A lone phenylalanine lies among leucines, valines and scattered acidic side chains on one face of the target, a PilT protein domain protein. The binder is a nanobody, numbered sequentially along its chain rather than by an antibody scheme. Every structure and every shift in binding described here is computed, with no measurement to confirm it.

Target sequence: MSRHRPYGRLLLDTHVLLWWLADGPELSGELKDRIDTELEVYVSAATVWELSIKAAAGKVTVPEDFSEVVLDGGVGELPIRLVHAQEAGALPLLHRDPFDRMLVAQARIEGLTLVTRDSAIHAYDVPVLAA

Starting nanobody: EVQLVESGGGLVQAGGSLRLFCAASGFTADIRTRAWLRQAPGKRREWVALITPGGRTHYAKSVKDRFTISRDNAKNTVSLQMNSLKPEDTAIYFCAKDIVIIPDDKGSWGQGTQVTVSS

Predicted structure:
Amino acid sequence: MSRHRPYGRLLLDTHVLLWWLADGPELSGELKDRIDTELEVYVSAATVWELSIKAAAGKVTVPEDFSEVVLDGGVGELPIRLVHAQEAGALPLLHRDPFDRMLVAQARIEGLTLVTRDSAIHAYDVPVLAA
Amino acid sequence: EVQLVESGGGLVQAGGSLRLFCAASGFTADIRTRAWLRQAPGKRREWVALITPGGRTHYAKSVKDRFTISRDNAKNTVSLQMNSLKPEDTAIYFCAKDIVIIPDDKGSWGQGTQVTVSS
Repeated sequence: MSRHRPYGRLLLDTHVLLWWLADGPELSGELKDRIDTELEVYVSAATVWELSIKAAAGKVTVPEDFSEVVLDGGVGELPIRLVHAQEAGALPLLHRDPFDRMLVAQARIEGLTLVTRDSAIHAYDVPVLAA
Repeated sequence: EVQLVESGGGLVQAGGSLRLFCAASGFTADIRTRAWLRQAPGKRREWVALITPGGRTHYAKSVKDRFTISRDNAKNTVSLQMNSLKPEDTAIYFCAKDIVIIPDDKGSWGQGTQVTVSS
């Protein structure tokens, strides 16, 4: 074992989820294999909420039953709980996006590794797998 | 650079059929999800159908059982068979490489092909 990577419970951020569902070239083959073999891969209700807001505003176009498309992809649903909301509100103001703050909070509380390309997330005390 | 080119649009009477095609360059069809969207005059762009790399298909409720998306990996094309067309299906139809479309993403969707359904 020349290089240890944390295995275990992954939380995909919004872009990583979309790239993975599309089998897109934006994700490396190594990362795709990591996500494909992981027993616990989650998507937050916050991600679906964010995309739904953007779709209503005309900023993106999503499938009508997007939550079903996501679950058909084989990822688990991560619901938002009161402790997640409290933690998200208490985070340092290093990142203003409430959806990203929710993902950080959920990852910290649930012991998940957040898969993201956003380097600003590294400023939080949360395990990150760079996408 | 990825380029997406739609074709097969036209004028058809209600109850008729059309088949749209999407040709892609710069990547292989078996690597990417293909989707169809449409935009009627004065309306926002809406999702119509998608096919995943694994071949699973999803449809908007308004077109389910009338439209069929399919993929031809040999020709690097994706098609949309549209049956039992209604005047409400009148729109510019776009193919897209991703399931979620962000208007600012270069190369995410093509120029479109007009479908007009007369009553």

Step 1. The starting nanobody is the current lead, and the model cannot place it reliably, so its contacts are unknown. What does I31D, an acid for a hydrophobic residue in CDR1, do?

Result: The mutation is predicted to be tolerated, but is not kept. Asp31 only grazes the target's Ala22 and Asp23, probably too lightly to matter.

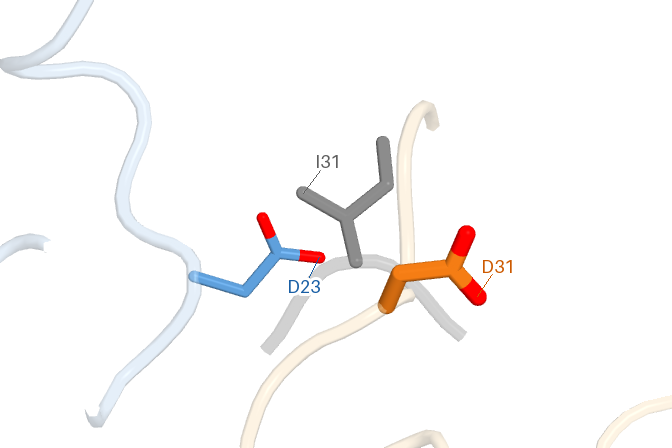
I31D, with the old side chain in gray, the new one in orange and the target's Asp23 in blue. These views use one predicted model apiece and draw its polar contacts as dashes; only those that persist from model to model count as bonds in the text.

Step 2. Ile101 in the binder's CDR3 has no known partner. What happens when I101R makes it long and positively charged?

Result: Computed binding goes down, and isoleucine stays. The placement remains uncertain, so no contact explains the drop.

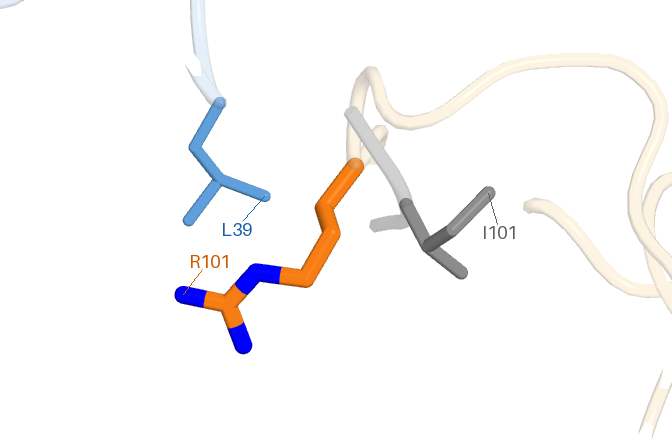
I101R near the target's Leu39, with the old binder laid onto the new pose.

Step 3. How does L50K fare, putting a charge in place of a CDR2 leucine whose contacts are also unknown?

Result: It is expected to reduce affinity and is dropped. No dependable pose emerges, though lysine may be costly where a hydrophobic side chain would be buried.

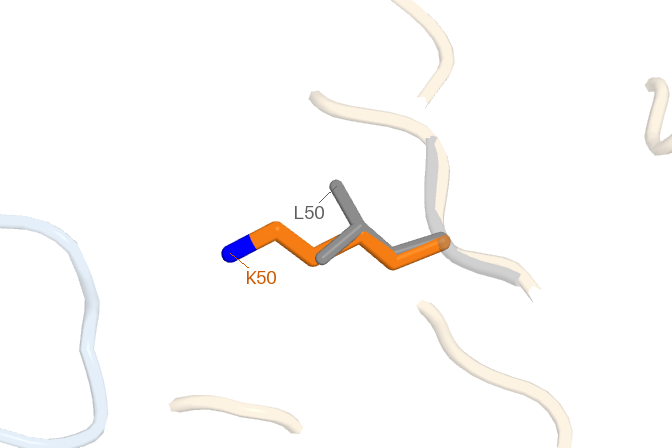
L50K, with the old binder overlaid on the new pose and no target residue close enough to draw.

Step 4. Back at the binder's Ile101, what about I101H, which brings a polar ring?

Result: Predicted binding is weaker, and the lead is unchanged. The complex is again too uncertain to supply a reason.

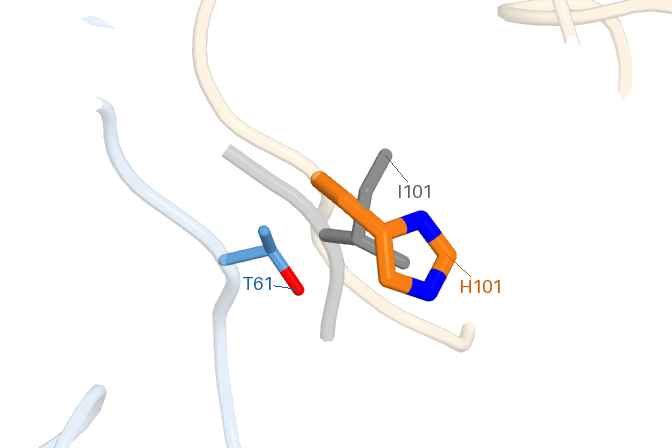
I101H beside the target's Thr61.

Step 5. His58 in the binder's CDR2 has no assigned contacts either. What follows from making it acidic with H58E?

Result: This variant is less likely to bind, by the model, and is set aside. Repulsion from the target's acidic residues is plausible, but without a settled pose it is a guess.

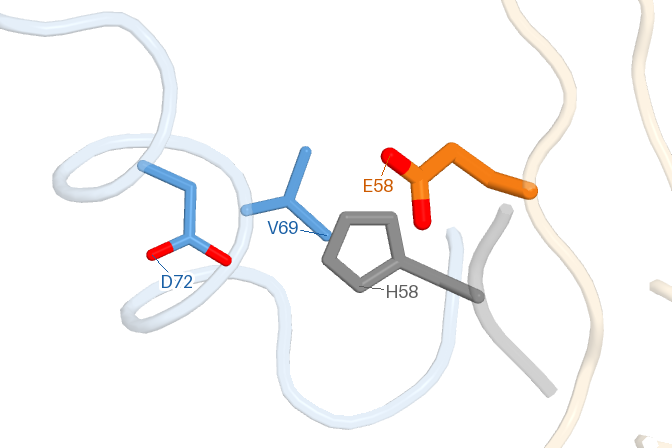
H58E with the target's Val69 and Asp72.

Step 6. What does a positive charge do in place of the binder's Ile31, through I31K?

Result: Computed binding hardly moves, and the starting design remains the lead. Lys31 brushes the target's Ala22 and Asp23. Opposite charges behave alike, suggesting that charge here matters little in this background.

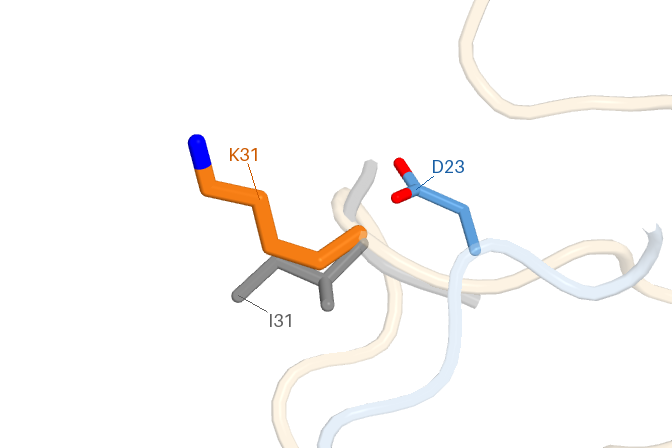
I31K next to the target's Asp23.

Step 7. R56K and H58Y alter two CDR2 residues with no established partners, keeping one positive and the other aromatic. How does the pair do?

Result: It is expected to enhance affinity, and both mutations enter the current lead. Lys56 forms a salt bridge with the target's Asp72, while Tyr58 lies against Val69 and Asp72 and hydrogen bonds to the latter. Both seem suited to a helix offering hydrophobic and acidic groups side by side, but neither can be credited alone.

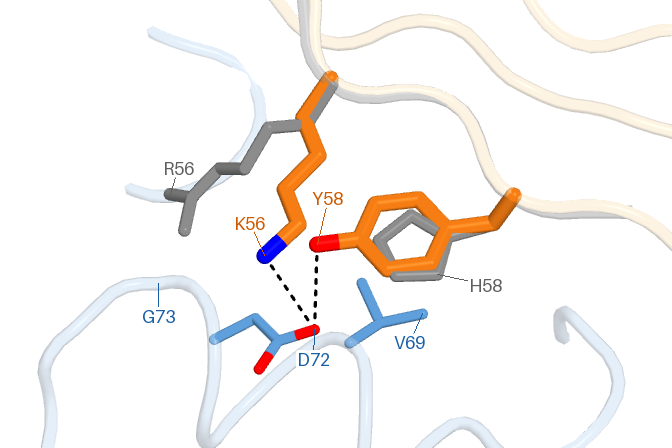
R56K and H58Y with the target's Val69, Asp72 and Gly73.

Step 8. In the current lead, CDR2's Pro53 rests on the target's Ala22 and Asp23, and CDR3's Ile99 on Leu21, Ala22 and Pro63. What do P53S and I99D do together?

Result: They are predicted to be damaging, and neither is kept. Ser53 hydrogen bonds to the backbone of the target's Asp23, but Asp99 finds no lasting partner. The binder's Val100 shifts from Val60 to Leu21, and its Ile101 picks up Leu18 and Val60. Its Leu37 leaves Thr61, and its Lys56 loses the salt bridge. A carboxylate facing a hydrophobic patch is a likely cause, though losing the rigid proline may contribute.

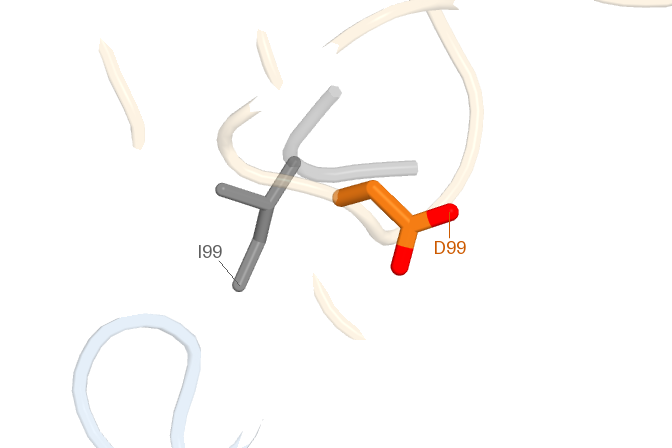
I99D, with the old binder superposed on the new pose and no target residue near enough to show.

Step 9. The binder's Leu50 touches the target's Pro63. What is the effect of a larger, aromatic side chain, L50Y?

Result: Computed binding goes down, so leucine stays. The model can no longer place the nanobody reliably. With lysine also disfavored, this position seems to prefer a moderately sized hydrophobic residue.

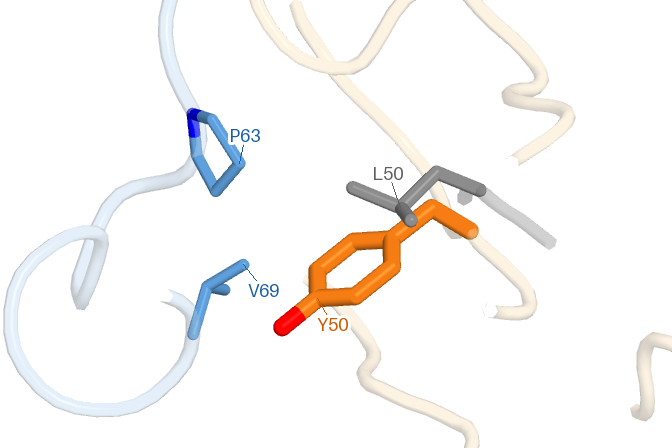
L50Y with the target's Pro63 and Val69.

Step 10. In CDR1, Arg32 makes a salt bridge with the target's Asp23, and Thr33 sits against Ala22. What comes of R32Y with T33R?

Result: Predicted binding is far weaker, and the pair is discarded. The pose becomes uncertain. Removing the salt bridge or crowding Ala22 with arginine could each be responsible.

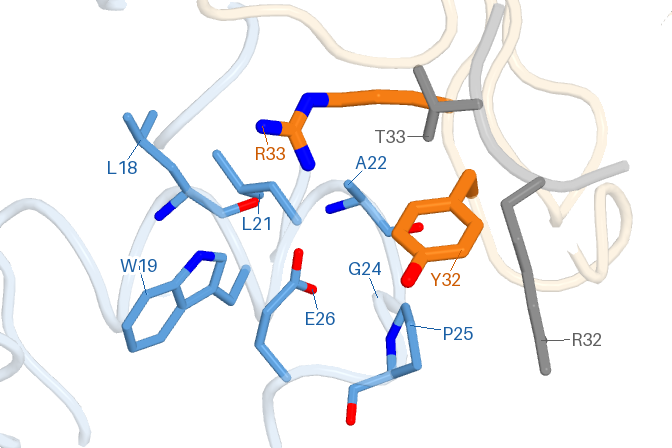
R32Y and T33R laid onto the earlier design's pose, near target residues including Leu21, Ala22 and Glu26.

Step 11. Pro103 in CDR3 leans on the target's Lys59. How does P103T compare?

Result: It is expected to enhance affinity greatly and joins the current lead. Thr103 keeps that contact and hydrogen bonds to the backbone of the target's Gly58 and Lys59, including a main-chain pairing with Lys59. Threonine has a hydroxyl and a backbone NH, both absent from proline, which probably lets it fasten onto this loop. The predicted gain comes even though the binder's Asp98 now approaches the target's similarly charged Glu26.

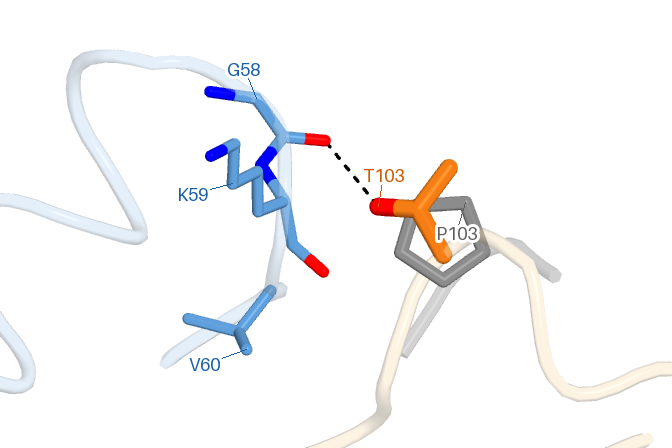
P103T with the target's Gly58, Lys59 and Val60.

Step 12. The binder's Ile31 has no persistent target contact in this lead. What does the polar mutation I31N do?

Result: Computed binding falls sharply, and isoleucine is retained. Asn31 skims the target's Asp23, while the binder's Leu50 loses Val69 and its Pro53 loses Ala22. Local contacts do not explain so large a drop. Aspartate and lysine were tolerated in the starting design, so isoleucine may help support a pose that was not established then.

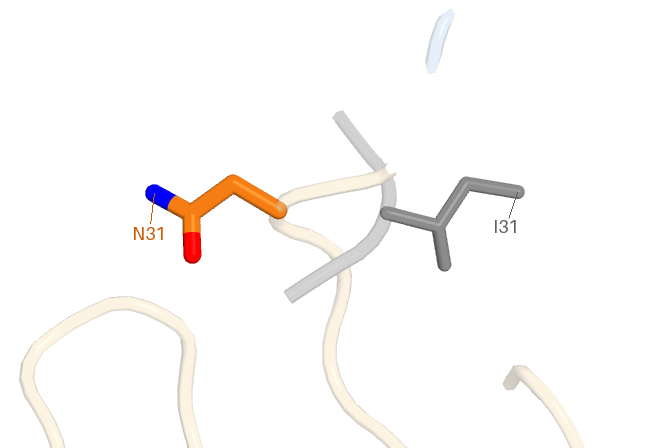
I31N, with no target residue within drawing range.

Step 13. The binder's Ile101 pairs its backbone with that of the target's Thr61. Does trimming it with I101V matter?

Result: Predicted binding is about the same, and the lead keeps isoleucine. Val101 makes the same hydrogen bond. Since arginine and histidine were disfavored earlier, a beta-branched hydrophobic residue may suit this main-chain pairing.

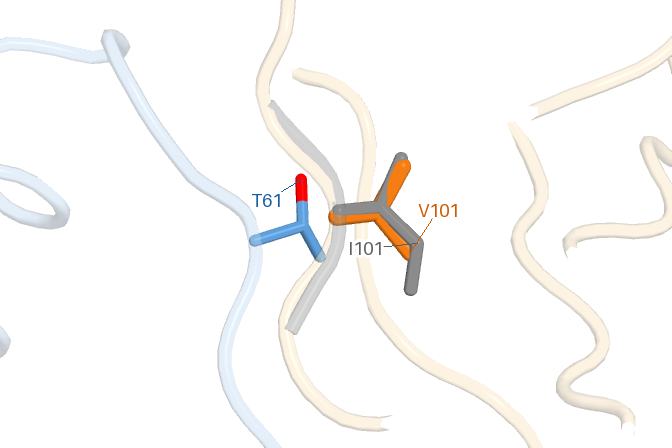
I101V alongside the target's Thr61.

Step 14. Thr52 in CDR2 makes no consistent contact with the target. What happens with the more hydrophobic T52L?

Result: The mutation is predicted to be advantageous and is carried forward. Leu52 just reaches the target's Leu21 and Val69. Elsewhere, the binder's Lys61 gains contact with Glu64, and its Val100 with Leu51. The direct contact is light, so the benefit may come partly from better seating of the whole interface.

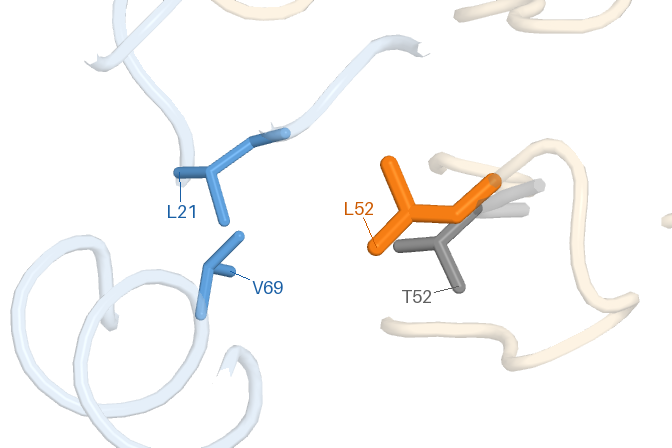
T52L with the target's Leu21 and Val69.

Step 15. The binder's Tyr58 lies on the target's Glu68 and Val69 and hydrogen bonds to Asp72. Its Ile99 contacts Leu21, Ala22, Pro63 and Phe66. How do Y58K and I99L fare together?

Result: They are expected to reduce affinity substantially and are not adopted. Lys58 keeps Val69 and forms salt bridges with Glu68 and Asp72, while Leu99 retains only Leu21 and Phe66. The binder's Arg32 gains a salt bridge with Asp23 and its Leu37 meets Thr61, but its Leu50 loses Val69 and its Val100 loses Leu51. Added salt bridges apparently cannot offset poorer packing, although the two mutations cannot be judged separately.

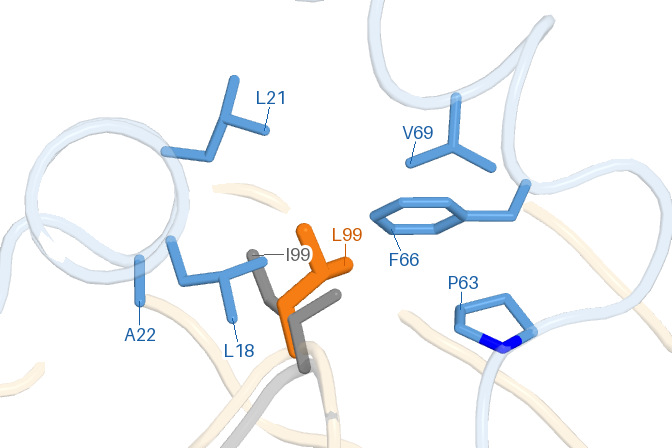
I99L among the target's Leu18, Leu21, Ala22, Pro63, Phe66 and Val69.

The best design overall comes from step 14 and carries T52L, R56K, H58Y and P103T. Its interface is confidently modelled, and its predicted binding is far stronger than that of the starting nanobody.

Final nanobody: EVQLVESGGGLVQAGGSLRLFCAASGFTADIRTRAWLRQAPGKRREWVALILPGGKTYYAKSVKDRFTISRDNAKNTVSLQMNSLKPEDTAIYFCAKDIVIITDDKGSWGQGTQVTVSS

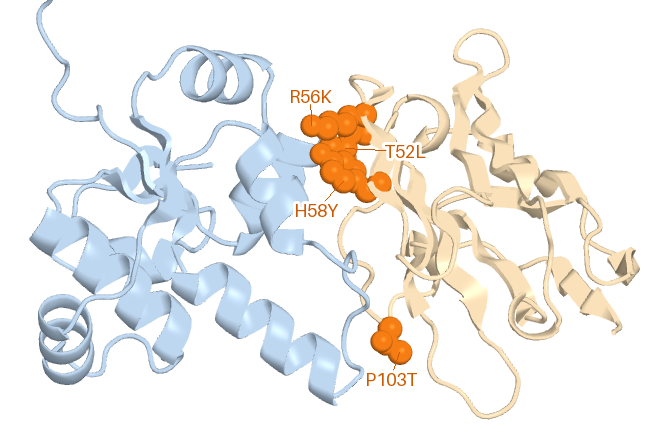
The whole final complex, with the target pale blue, the binder pale orange and the mutated side chains as orange spheres.

For this target, the predictions favor a closely fitted hydrophobic center. The binder's Ile99 and Val100 cover the target's Phe66 and neighboring aliphatic residues, supported by Trp47, Leu50 and Pro53, with Leu52 at the margin. Beside that center, the target's loop from Gly58 to Thr61 offers backbone hydrogen bonds, met by threonine at binder position 103 and isoleucine or valine at 101. The target's Asp72 is served by the binder's Lys56 and Tyr58 together. In CDR1, the predictions favor keeping Thr33 against the target's Ala22, and Ile31, which rests on Pro25 in the final complex.

They disfavor lysine or tyrosine at binder position 50, arginine or histidine at 101, and asparagine at 31, along with the pairs P53S with I99D, R32Y with T33R, and Y58K with I99L. Overall, snug packing and backbone hydrogen bonds appear to do more for predicted binding than extra charges.